The starting design is a 67-residue minibinder that lays one strand alongside a strand of bacterial 3-dehydroquinate dehydratase and rests its second helix against a neighbouring target helix. All structures and outcomes here are computed predictions, not measurements.

Target: MNLLIIQGPNLNLLGKKSSQAGECITLDKINKALRLLVRNQNINLKFLQTHKIERVITSLQRNRNWADGILIAPMAWAKFEYVLKETLQLIKLPVVEIFFNEVFFMGTRKKDSMLTETCIDSIEGLPEEVFTDGINRLIHHIQKSV

Starting design: GVDLDALFDEAAAAPSGQAVIPVRDEDTSLWQLASLAPEREAETDYDFEVSYFPAEGEIILSAYRRQ

Binder Val50 and Tyr52 pair through their backbones with target Phe47 and Leu45. At one end of this strand, binder Asp47 and Glu49, along with helical Glu41, face a basic target patch around Arg55 and Arg62. At the other, binder Pro54 lies against a target loop. Edited positions always belong to the binder.

The first mutant combines Ala34Val, Tyr52Phe and Pro54Gly. Ala34 only grazes the target, Tyr52 lies against target Arg35, Val38 and Leu45, and Pro54 meets target Arg39, Ile43 and Asn44. Predicted binding is weaker. The mutant cannot be placed reliably, so no contacts explain the loss.

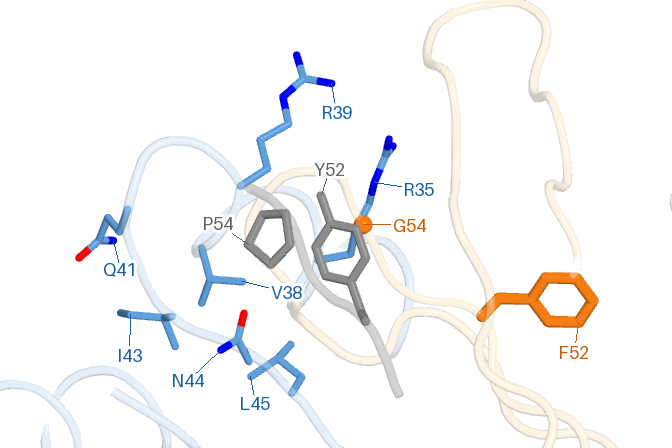
Tyr52Phe and Pro54Gly overlaid on the starting pose near target Arg35, Val38 and Ile43, with old side chains gray, new ones orange and target residues blue. Only one of the repeated predictions is pictured each time, with dashes for its possible hydrogen bonds; some don't hold up in repeat predictions, and the text doesn't count them.

Next come Ser35Arg and Phe53Asn. Binder Ser35 touches target Leu27 and hydrogen-bonds to target Asp28, while Phe53 rests on target Asn44. The pair is predicted to destabilize the complex. The pose is uncertain, and neither edit can be blamed alone.

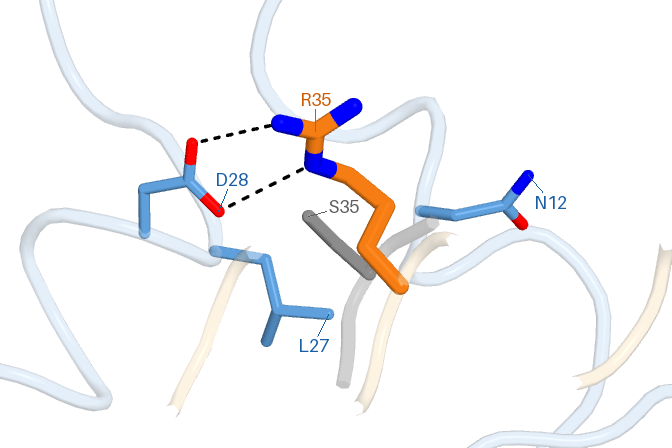
Ser35Arg beside target Asn12, Leu27 and Asp28.

Ser51Lys, Phe53Thr and Pro54Gln alter the strand's end, where Ser51 brushes target Leu45 and Lys46 and the other two share target Asn44. The result is a large predicted loss. Without a dependable pose the cause stays open, and the starting design remains the running best.

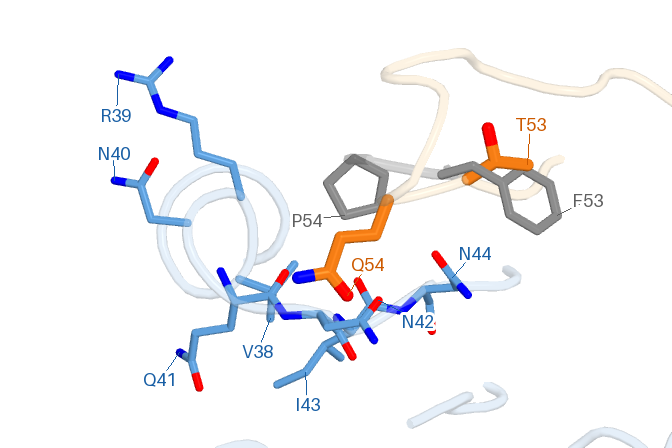
Pro54Gln and Phe53Thr overlaid on the starting pose near target Arg39, Ile43 and Asn44.

Trp31Tyr changes a ring lying against target Lys32 and Arg35, and Val50Tyr enlarges a residue whose backbone pairs with target Phe47. This mutant is expected to be a weaker binder. Its placement is too uncertain to suggest why.

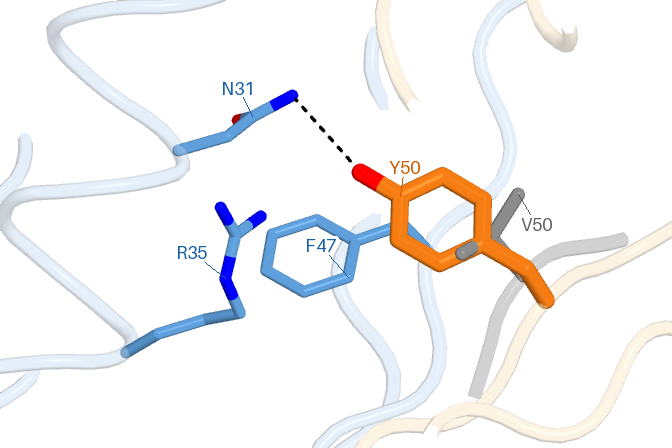
Val50Tyr with target Asn31, Arg35 and Phe47.

Phe53Asn and Pro54Gly now appear together, removing the ring on target Asn44 and the proline against target Arg39, Ile43 and Asn44. Predicted binding is much stronger, and this becomes the running best. Asn53 makes only glancing contact, but the Gly54 backbone hydrogen-bonds to the backbones of target Asn40 and Ile43. Glycine supplies flexibility and an amide hydrogen that proline lacks, which probably lets the pairing extend. Each edit also occurs in an earlier losing mutant, so the combination seems to matter.

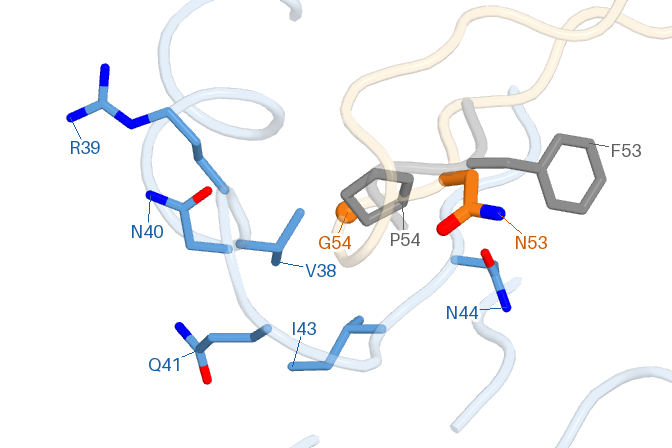
Pro54Gly and Phe53Asn beside target Asn40, Ile43 and Asn44.

On that background come Trp31Glu, Ser51Thr and Tyr52Phe. Here Trp31 touches target Asp28, Ser51 target Lys46, and Tyr52 target Arg35 and Val38. A large predicted gain follows, and all three edits are carried forward. Glu31 adds a salt bridge to target Arg35, Thr51 reaches target Trp66, and Phe52 adds target Arg39. An acid plausibly suits this basic helix, and a plain ring the hydrocarbon stems of its arginines, though the contributions cannot be separated.

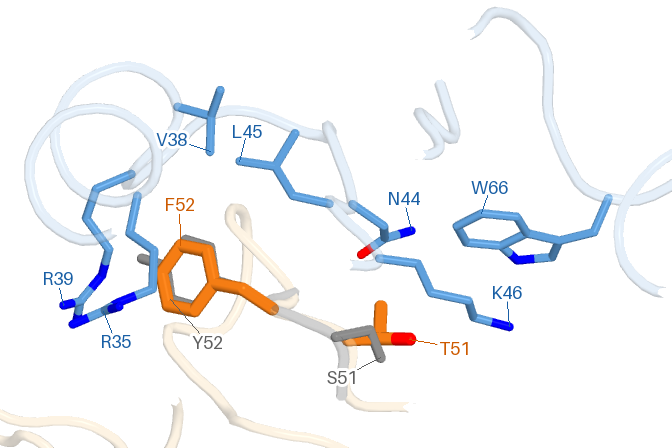
Tyr52Phe and Ser51Thr with target Arg35, Val38, Arg39, Lys46 and Trp66.

Phe52Met and Gly54Ala replace that ring and the glycine bonded to target Asn40 and Ile43. They are predicted to destabilize the complex severely. The pose changes: Met52 pairs with target Phe47, and Ala54 takes over target Leu45. The strand appears to slip by two residues, suggesting that the ring, the glycine or both set its register.

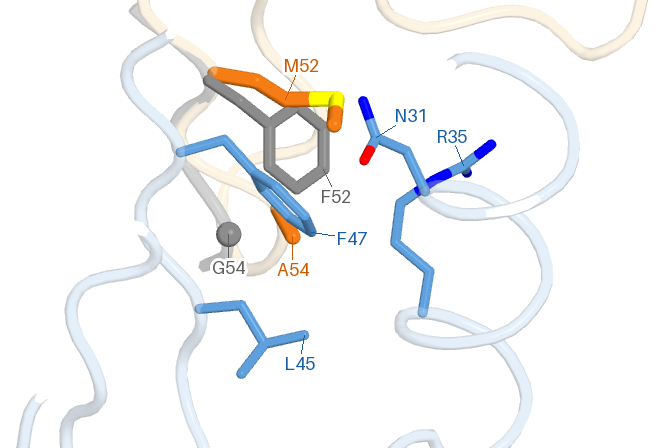
Phe52Met and Gly54Ala near target Arg35, Leu45 and Phe47, with the old binder overlaid on the new pose.

Val50Tyr and Phe52Trp enlarge the residues paired with target Phe47 and Leu45. Predicted binding is far weaker. Both pairings survive and Trp52 hydrogen-bonds to the backbone of target Arg35, but binder Glu31 loses its salt bridge to that arginine. The added bulk may disturb the surrounding fit.

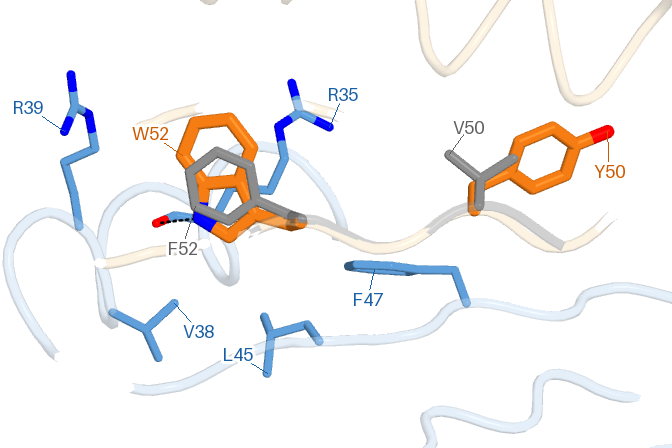
Phe52Trp and Val50Tyr with target Arg35, Arg39, Leu45 and Phe47.

Another mutant carries Glu41Asp, Thr51Trp and Tyr64Trp. Glu41 forms a salt bridge with target Arg55, Thr51 touches target Lys46 and Trp66, and Tyr64 meets target Lys46 and Arg62. It is expected to be a much weaker binder. Trp51 lies against target Asn44 and Lys46, but Asp41 and Trp64 hold no lasting contact, which probably loosens the grip on the basic patch.

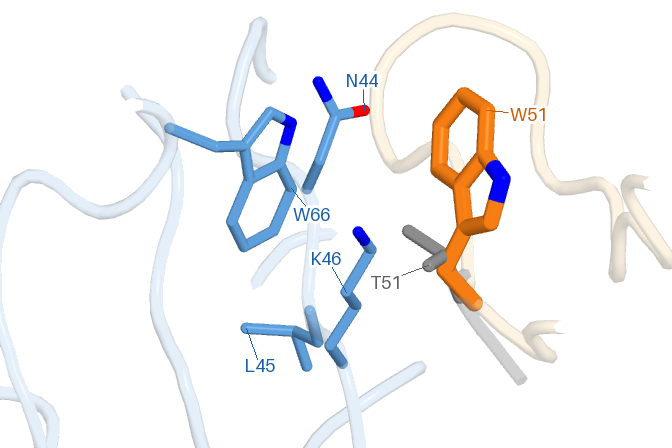
Thr51Trp with target Asn44, Lys46 and Trp66.

Glu41Asp returns with Glu49Phe. Both glutamates bridge to target Arg55, and Glu49 also engages target Lys46, Ser59, Arg62 and Asn63. The predicted loss is large. Asp41 keeps its bridge this time, whereas Phe49 merely rests against target Lys46, Leu48 and Ser59. Losing the charged network around position 49 is the likelier cause, although the shorter acid may contribute.

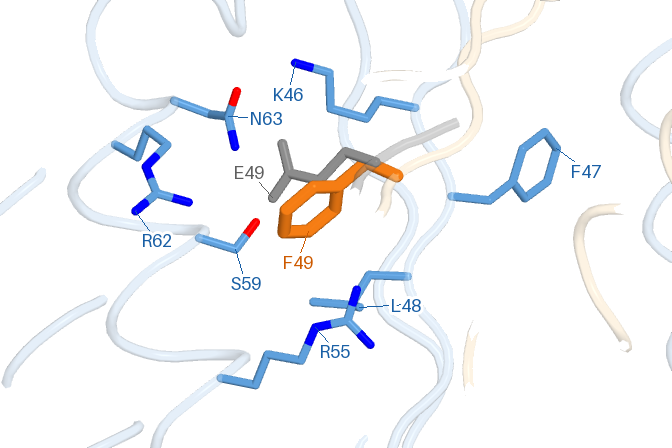
Glu49Phe among target Lys46, Arg55, Ser59, Arg62 and Asn63.

Asp47Gln, Glu49Tyr and Gly54Glu replace an acid bridging target Arg55 and Arg62, the centre of that same network, and the glycine at the target loop. Predicted binding is much weaker. No trustworthy pose emerges, so poorer charge matching is only a possible reason.

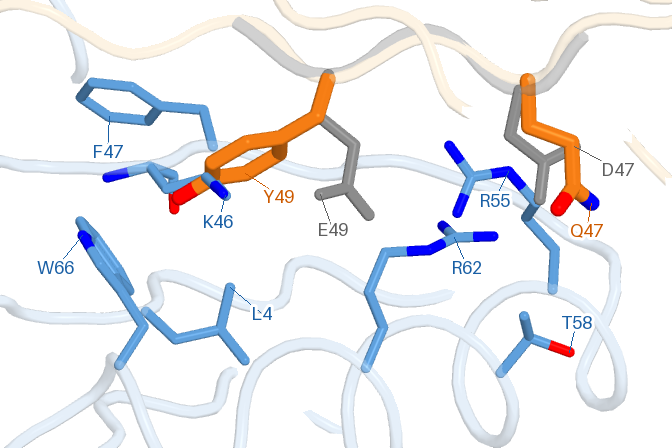
Glu49Tyr and Asp47Gln overlaid on the earlier pose near target Lys46, Arg55 and Arg62.

Ala34Val and Ser35Arg change two helix residues that have no persistent target contact in the running best. They are predicted to stabilize the complex, and both are kept. Val34 reaches target Phe47, and binder Arg35 forms a salt bridge with target Asp28, apparently adding a hydrophobic and a charged foothold. Both edits appear in losing mutants of the starting design, so their value may depend on each other or on an already well-seated strand.

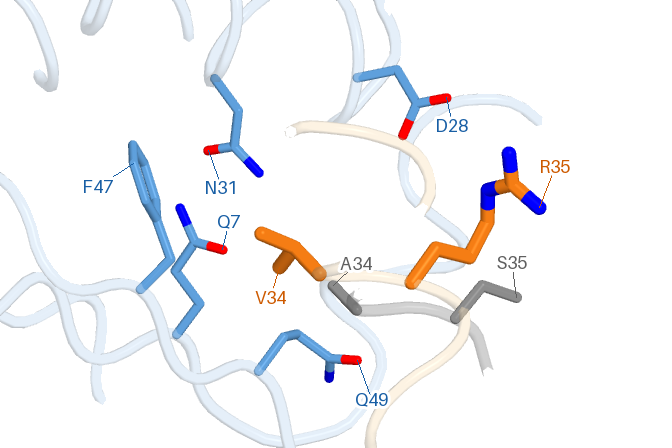
Ala34Val and Ser35Arg with target Asp28, Asn31 and Phe47.

Asp25Ala and Asn53Tyr are made on this new running best. Asp25 bridges to target Arg39, touches target Leu36 and bonds through its backbone to target Arg35, while Asn53 skims target Ile43 and Asn44. The outcome is a large predicted loss. Tyr53 rests on target Asn44, and Ala25 still touches target Arg39 but cannot pair with its charge. Binder Phe52 also loses that arginine, so the acid may help hold it in place.

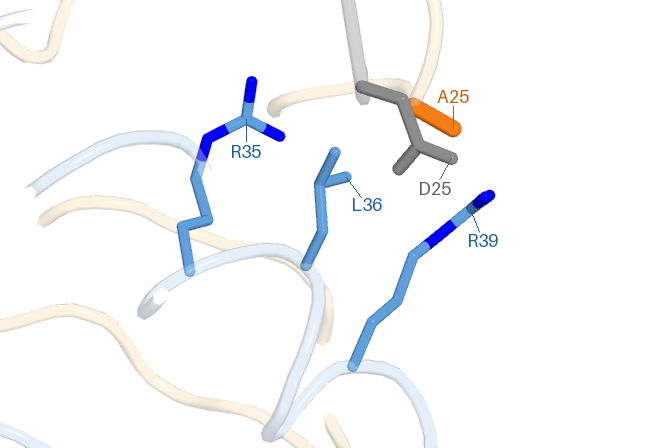
Asp25Ala with target Arg35, Leu36 and Arg39.

Ala12Val, in the first helix, and Glu58Arg, in the third strand, alter residues with no regular target partner. Predicted binding is essentially unchanged, and the running best stands. The new side chains find no partner either, as expected for positions outside the interface.

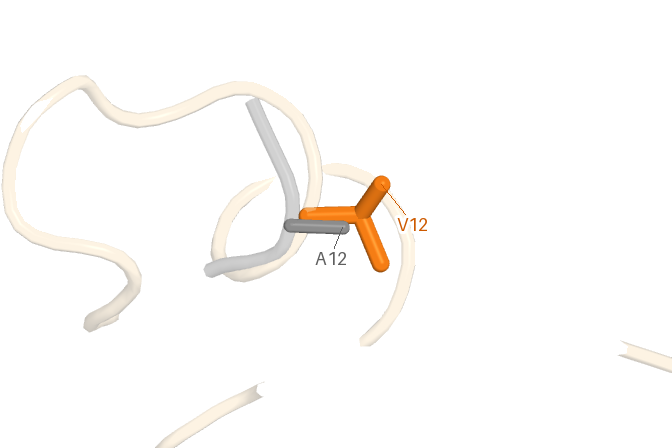
Ala12Val, with no target residue near enough to draw.

Phe52Gly removes the ring from target Arg35, Val38 and Arg39, and Ala55Thr changes a residue whose backbone pairs with target Gln41. Together they are predicted to destabilize the complex greatly. Gly52 still pairs with target Leu45, while Thr55 trades its backbone pairing for a hydrogen bond to target Asn42. The vacated hydrophobic site and the altered loop could both be responsible.

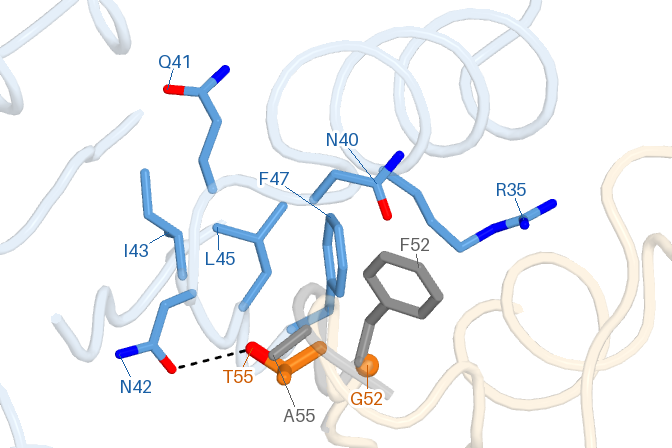
Phe52Gly and Ala55Thr with target Arg35, Gln41, Asn42 and Leu45.

Val23Gln, Glu31Thr and Gly54Glu come together. The Val23 backbone bonds to target Arg39, Glu31 bridges to target Arg35, and Gly54 pairs with target Asn40 and Ile43. This mutant is expected to be a far weaker binder. Gln23 touches target Arg35, Thr31 lacks the salt bridge, and Glu54 makes different hydrogen bonds, to target Asn40, Asn42 and Asn44. These seem a poor exchange for the lost charge pair and backbone pairing.

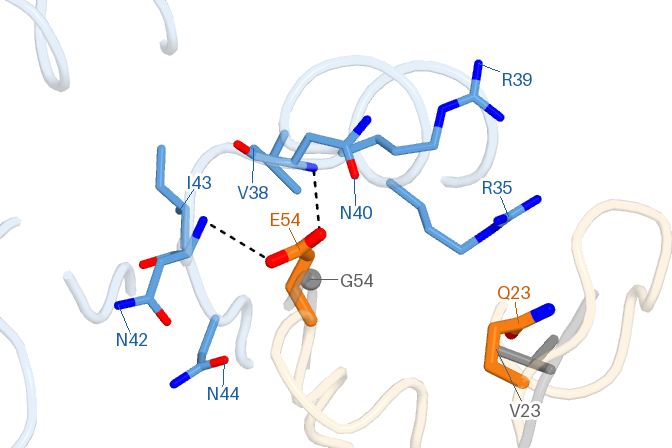
Gly54Glu and Val23Gln with target Arg35, Arg39, Asn40, Asn42 and Asn44.

The best design overall carries Trp31Glu, Ala34Val, Ser35Arg, Ser51Thr, Tyr52Phe, Phe53Asn and Pro54Gly. Its predicted binding is much stronger than that of the start, and its interface is modelled with confidence.

Final design: GVDLDALFDEAAAAPSGQAVIPVRDEDTSLEQLVRLAPEREAETDYDFEVTFNGAEGEIILSAYRRQ

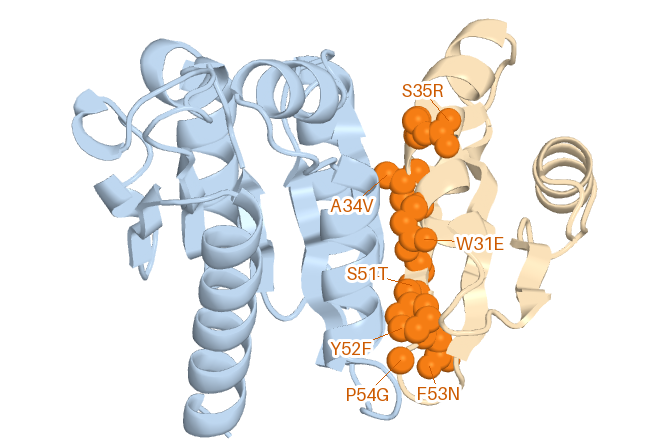
The final complex, with the target pale blue, the binder pale orange and side chains that differ from the start as orange spheres.

For this target, the predictions favor extended backbone pairing: binder positions 50 and 52 with target Phe47 and Leu45, continuing through Gly54 and Ala55 into the target loop. Phenylalanine at 52 fits against target Arg35, Val38 and Arg39, and glycine at 54 appears to permit the close approach.

Around this strand they favor matched charges. Binder Glu41, Asp47 and Glu49 serve the patch of target Lys46, Arg55 and Arg62, which binder Tyr64 also touches. Binder Asp25 and Glu31 pair with target Arg39 and Arg35, respectively. With the strand seated, the binder helix benefits from valine at 34 against target Phe47 together with arginine at 35 opposite target Asp28.

They disfavor removing those acids, putting methionine, tryptophan or glycine at 52, giving position 54 a side chain, and placing bulky aromatics at 50 or 51. Every mutant combines edits, so these preferences are firmer as a pattern than at any single position.